The surface covered by this nanobody (VHH) was made largely of β-strands, with exposed backbone, nonpolar side chains and a few charged residues. It belonged to a peptidase S24/S26A/S26B/S26C domain-containing protein from Ruthenibacterium lactatiformans. All structures and binding effects described here were computed, and none was measured.

Target sequence: MSEQKKWEDSFTRTMNLEMNSVTARADFLIPVDKSLEPFYSVDDIIMIQSQPDVFEGEQGMFLIDGKPFVKIRRKDHLESLQPHIPPVPLGPNVVCKGKVIGVVAPEWIESELKPLSTSGDEK

Starting nanobody: QVQLQESGGGLVQAGGSLRLSCAASGGDFSLNTWAWFRQAPGKAREFAAGINDLLRITDYEDSVKGRFTISRDNAKNTMYLQMNSLKPEDTAVYYCAATFVVIIKFGKNESLYDYWGKGTQVTVSS

Predicted complex (target, then binder):
């Protein structure tokens, strides 16, 4: 392992989020841990407004068989942001967590490196 | 398929301490918000403590503030509840709950949490 990789594995990133008219609408955040090109990059933080449905054409955060995904709502299925992933039919296995309302702008974030902890020492 | 497993419950004398653990397994995604709920005999299940490391938010029900400390070990995918100065009123089944979202306004409603453990009994004798 490179020296940079070892150092990164010893830390976790925490953030202070600026509260403004956009971030105040968000109920949830989702850190992107896998690229969702062309729309999202690794390290993007997606803002979600909690609601039971989204309109056709909107992006939503869904649980599909208990696993989380960002998908586009279509009339009778969920469409992937990644190419060549099959659509998912709507059904009782699909639960909407809310509407994607944007990505947190870098200037709204004050990030800090925190040493990786075995006890969660946020006192 | 995410599974949450509580441990560390048991019988303890008033004034004593216990440490509860909750380990997650079976998911290929991060659990970003964690909480302990508890259900005393004959009562509704209620929020006790919650934690979100990304925003550095912890929250506690008033009756446990100063006595309970919630913490996370991200490397072990485990949450803890250190319970000190235990009282008979703390007797309950304690449930681990978690969700994959980061909850910005730390919520006490059970519906915010997608994954639940089976519970562990804590009994505090006088």
């Amino acid at each position: 392992m490179s020296e940079q990789k070892k150092w990164e594995d010893s830390f976790t990133r925490t953030m202070n989020l600026e509260m403004n008219s956009v971030t105040a609408r968000a109920d949830f955040l989702i850190p992107v841990d896998k690229s969702l090109e062309p729309f999202y990059s690794v390290d993007d933080i997606i803002m979600i407004q909690s609601q039971p449905d989204v309109f056709e054409g909107e992006q939503g955060m869904f649980l599909i068989d208990g696993k989380p995904f960002v998908k586009i709502r279509r009339k009778d299925h969920l469409e992937s942001l990644q190419p060549h992933i099959p659509p998912v039919p709507l059904g009782p296995n699909v639960v909407c967590k809310g509407k994607v309302i944007g990505v947190v702008a870098p200037e709204w974030i004050e990030s800090e490196l925190k040493p990786l902890s075995t006890s969660g020492d946020e006192k | 398929q995410v599974q949450l497993q509580e441990s560390g419950g048991g019988l303890v004398q008033a004034g004593g301490s216990l440490r509860l653990s909750c380990a997650a397994s079976g998911g290929d995604f991060s659990l970003n918000t964690w909480a302990w709920f508890r259900q005393a005999p004959g009562k509704a299940r209620e929020f006790a403590a919650g934690i979100n490391d990304l925003l550095r938010i912890t929250d506690y029900e008033d009756s446990v503030k100063g006595r309970f400390t919630i913490s996370r070990d991200n490397a072990k995918n485990t949450m803890y509840l250190q319970m000190n100065s235990l009282k008979p009123e703390d007797t309950a089944v304690y449930y681990c709950a978690a969700t994959f979202v980061v909850i910005i306004k730390f919520g006490k409603n059970e519906s915010l949490y997608d994954y639940w453990g089976k519970g562990t009994q804590v009994t505090v004798s006088s």

Residues are numbered sequentially along each chain, without an antibody numbering scheme. At the start, the binder's CDR3 ran along target residues A26 to P31, with backbone hydrogen bonds from V102 to target L29 and from I104 to target D27. In CDR2, L54 and L55 lay against target M15, while F29 in CDR1 rested on target K67 and P68. Each trial was built on, and compared with, the best design so far, called the working design.

The first trial combined I to T at position 104 with N to D at position 109, both in CDR3, and was predicted to stabilize the complex. Threonine kept isoleucine's backbone bond to target D27 and its packing on D27, F28 and L29. It also hydrogen-bonded to the backbone of A26 and D27, as its hydroxyl allows, although binder V102 lost contact with target P31. Residue 109 had no lasting target contact in either form. Neither substitution could be credited alone, and both entered the working design.

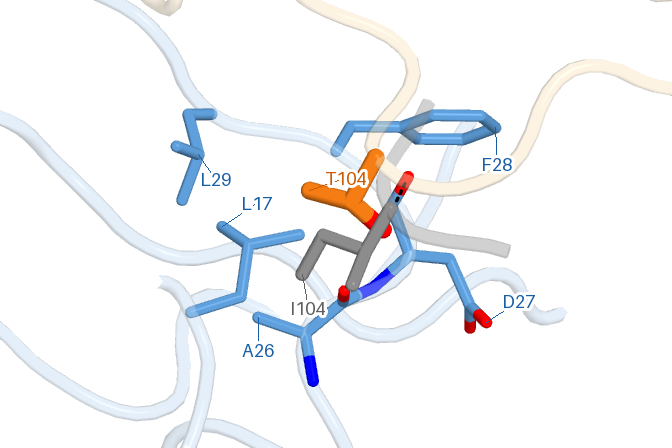
I to T at position 104 near target A26, D27, F28 and L29, with the old side chain gray, the new one orange and target residues blue. The close-ups each come from a single predicted structure, whose polar contacts are dashed; some don't hold up in repeat predictions, and the text doesn't count them.

V to I at position 102 was predicted to destabilize the complex greatly. Valine had paired its backbone with target L29 and packed against that residue, whereas the isoleucine variant could not be placed reliably. There may have been little room for even one more carbon, and valine stayed.

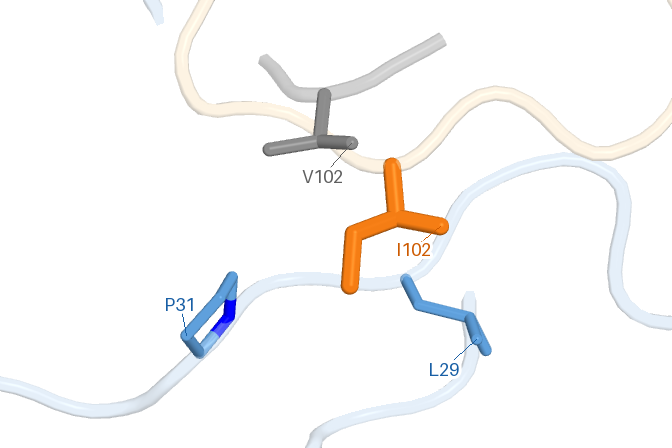
V to I at position 102, beside target L29 and P31.

Next, T to L at position 104 was predicted to stabilize the complex. Leucine gave up threonine's extra hydrogen bonds and its contact with target F28, but held the backbone bond to D27 and packed on A26, D27 and L29. The binder shifted, and its L55 left target L29. Nonpolar packing may have been worth more here than a hydroxyl, which must shed water to bind. Leucine was carried forward.

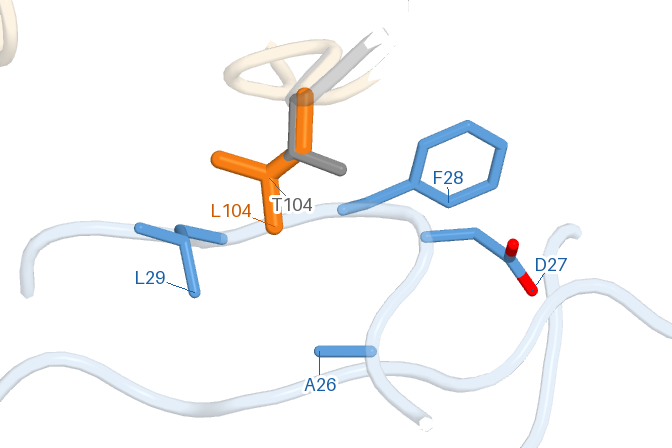
T to L at position 104 near target A26 to L29, with the old binder laid onto the new pose.

A large predicted destabilization followed L to R at position 55, in CDR2. Leucine had packed on target M15 and L17, while arginine made only a backbone bond with M15. As the binder moved, its K105 and D109 formed salt bridges with target D27 and K97, but its F29 left target K67 and P68, and its N32 left P31. A long, charged side chain probably fitted this nonpolar patch poorly, and it was not kept.

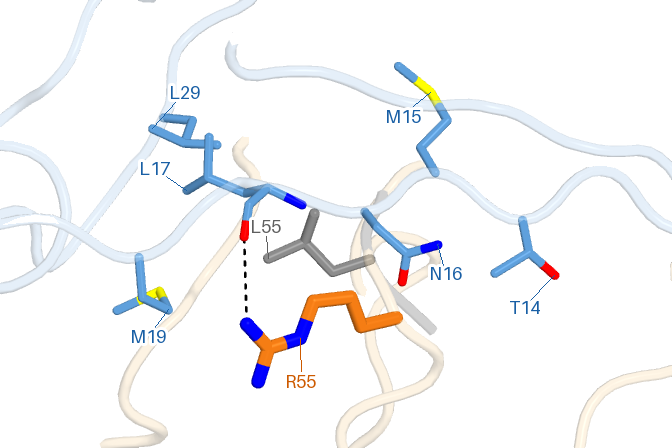
L to R at position 55, near target M15, N16, L17 and L29.

L to F at position 55, together with I to V at position 103 in CDR3, was also predicted to be strongly destabilizing. Phenylalanine lost target L17 but formed a backbone bond with M15 and packed on target M15, L29, I45 and I109 in an altered pose. Valine only grazed target D27 and F28, where isoleucine had packed on F28. Either the bulkier ring or the shortened side chain could have been responsible, and both were dropped.

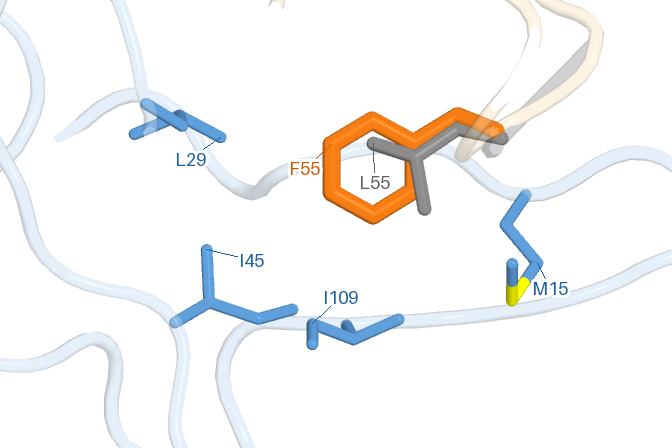
L to F at position 55 near target M15, L29, I45 and I109, with the old binder laid onto the new pose.

With I to D at position 51, in CDR2, the complex was predicted to be much less stable. Neither residue held a steady contact with the target, so direct contacts did not explain the result, though the binder did shift. Isoleucine here commonly packs into the nanobody's own fold, and a charge may have disturbed that support for the loop. Isoleucine remained.

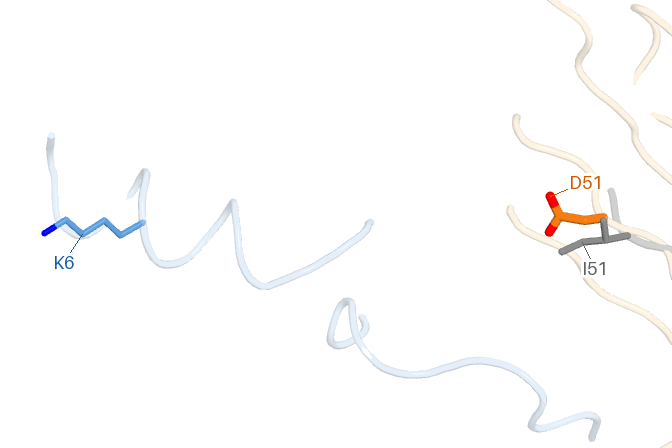
I to D at position 51, shown with target K6.

The next trial, I to Y at position 103 with F to L at position 106, was predicted to destabilize the complex severely. In CDR3, I103 had packed on target F28, while F106 had no persistent target contact. No dependable pose emerged for the variant. Tyrosine may have crowded F28, but the substitutions were not separated, and neither was retained.

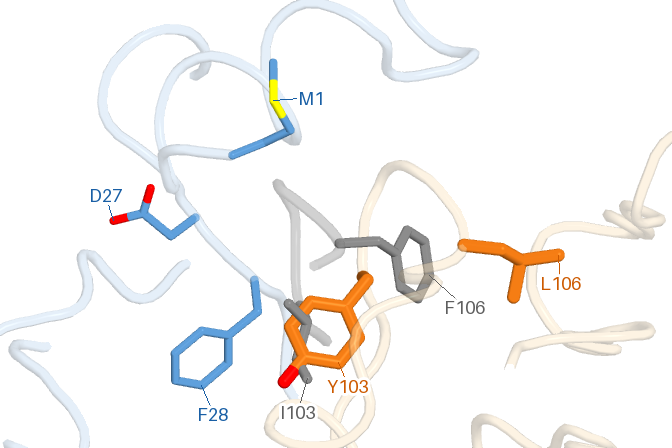
I to Y at position 103 and F to L at position 106, with target M1, D27 and F28.

D to N at position 28, in CDR1, and L to S at position 55 together left predicted stability about the same. Binder residue 28 lost a faint contact with target K34. Serine exchanged leucine's packing on target M15 and L17 for a hydrogen bond to the L17 backbone, and in the shifted pose binder K105 reached target A24 and D27. These polar contacts may have offset the lost packing. The working design was unchanged.

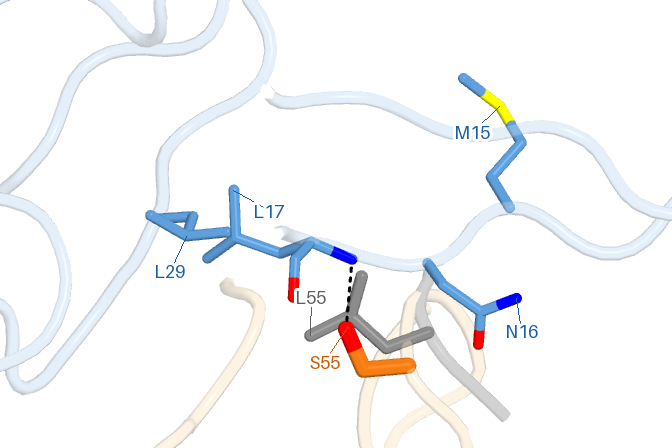
L to S at position 55, near target M15, N16, L17 and L29.

V to Y at position 102 brought a steep fall in predicted stability. Tyrosine preserved valine's backbone bond with target L29 and its packing on L29 and P31. However, the binder was displaced, and its F29, N32 and F100 lost target K67, P31 and L63, respectively. As with isoleucine, the likely problem was a side chain too large for the site, so valine was kept.

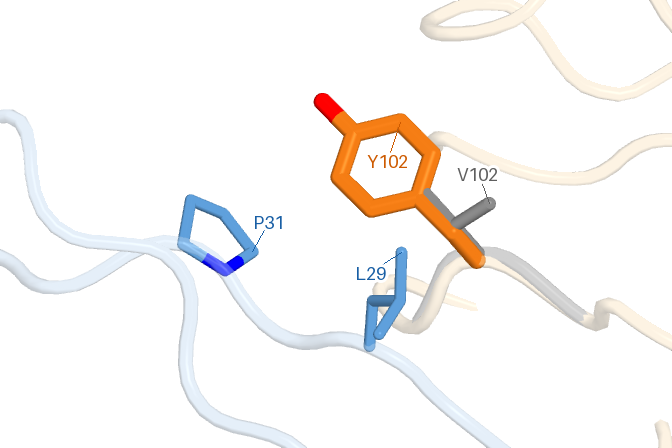
V to Y at position 102 beside target L29 and P31, with the old binder laid onto the new pose.

F to W at position 106 was predicted neither to stabilize nor to destabilize the complex appreciably. Neither ring engaged the target steadily, which may explain the tolerance. The pose moved and binder K105 gained a hydrogen bond to the target's A24 backbone and a salt bridge with D27, without net benefit. Tryptophan was not adopted.

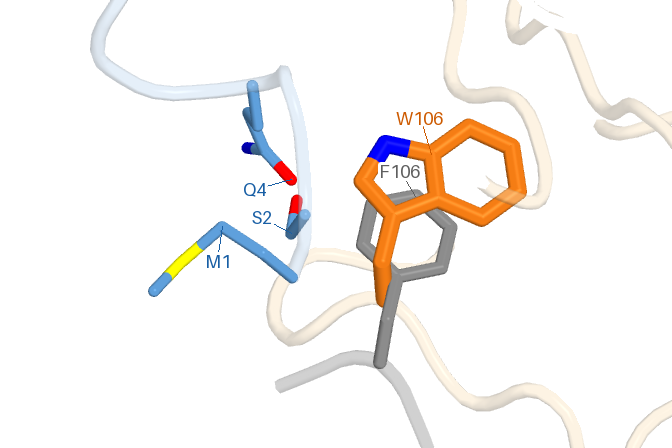
F to W at position 106, shown with target M1, S2 and Q4.

L to Y at position 55 was predicted to destabilize the complex sharply. The binder shifted, and tyrosine packed on target R13 and M15 instead of M15 and L17. Every larger residue tried here had now lost L17 and fared badly, while the serine variant had reached its backbone and held level. This suggested that size mattered more than polarity, although phenylalanine and serine were tested only alongside other substitutions. Leucine stayed.

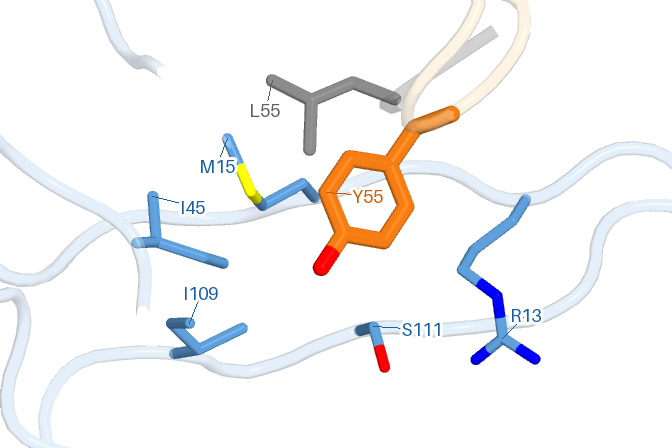
L to Y at position 55 near target R13, M15 and I45, with the old binder laid onto the new pose.

For F to Y at position 29, in CDR1, the prediction was a less stable complex. Both rings packed on target K67 and P68, although the pose changed. The added hydroxyl found no hydrogen-bond partner on the target, but the contacts offered no clear cause for the decline. Phenylalanine was retained.

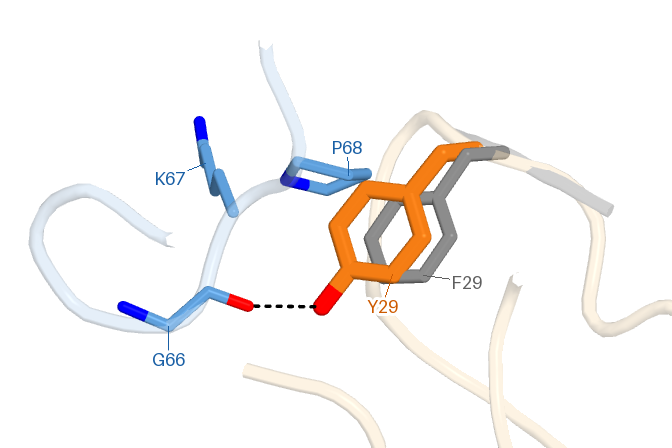
F to Y at position 29, beside target G66, K67 and P68.

V to W at position 101, in CDR3, was predicted to be highly destabilizing. Valine had sat against target F28 and I30, and with tryptophan the model reached no trustworthy arrangement. The large indole ring probably could not fit against this strand, and the substitution was discarded.

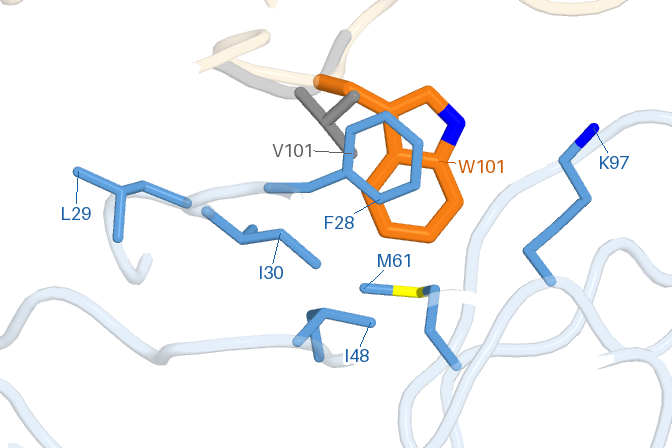
V to W at position 101, among target F28, I30, M61 and K97.

L to S at position 54 and R to S at position 56, made together in CDR2, were predicted to destabilize the complex greatly. Leucine had packed on target M15, P31 and I45, while arginine had hydrogen-bonded to T12 and lain against T14. The variant's position on the target was uncertain. Two short serines presumably could not replace those contacts, though their separate effects were unknown. Both were left out.

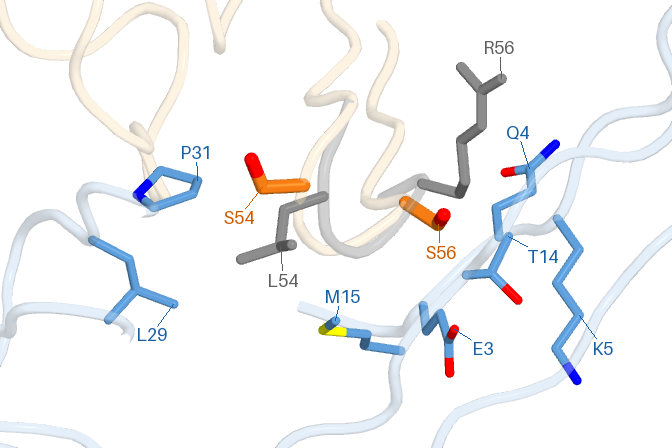
L to S at position 54 and R to S at position 56 near target T14, M15 and P31, with the variant laid onto the earlier design's pose.

F to H at position 100, in CDR3, was predicted to stabilize the complex. Phenylalanine had packed on target M61, L63, P68 and K97, whereas histidine merely brushed P31. The binder settled differently: its V101 gained target M61 and P68 and its L55 gained N16, while its F29 and N32 lost their contacts with target K67, P68 and P31. The smaller, more polar ring may have let V101 take over part of the nonpolar patch. Histidine joined the working design.

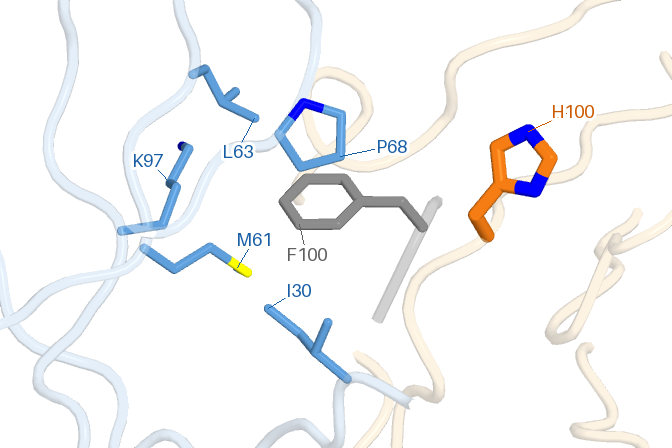
F to H at position 100, near target I30, M61, L63, P68 and K97.

That design was the best overall, carrying H100, L104 and D109 in place of the original F100, I104 and N109. Its interface was modelled with confidence, and its complex was predicted to be far more stable than the starting one.

Final nanobody: QVQLQESGGGLVQAGGSLRLSCAASGGDFSLNTWAWFRQAPGKAREFAAGINDLLRITDYEDSVKGRFTISRDNAKNTMYLQMNSLKPEDTAVYYCAATHVVILKFGKDESLYDYWGKGTQVTVSS

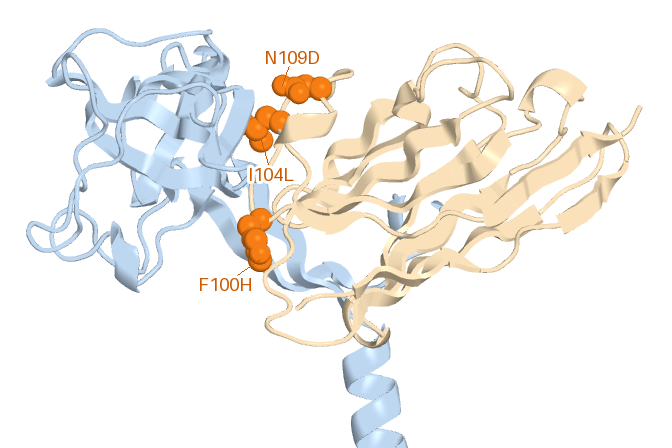
The whole final complex, with the target pale blue, the binder pale orange and side chains that differ from the start as orange spheres.

On this target, the predictions favored a CDR3 paired with the exposed strand, through backbone bonds from binder position 102 to target L29 and from 104 to D27. They favored compact valines at 101 and 102, leucine at 104 against target A26 to L29, and histidine over phenylalanine at 100. In CDR2, leucines at 54 and 55 covered target M15, with L55 extending to N16 and L17. Around this core, binder L112 packed on target F28 and K97, K105 paired with target D27, and D109 and S111 met target K97, although new salt bridges alone did not ensure a predicted gain. The predictions argued against larger side chains at binder positions 55, 101 and 102, aspartate at 51, tyrosine at 29, and shortening 54 and 56 together. Isoleucine remained the safer choice at 103, where replacements had been tried only in pairs of substitutions.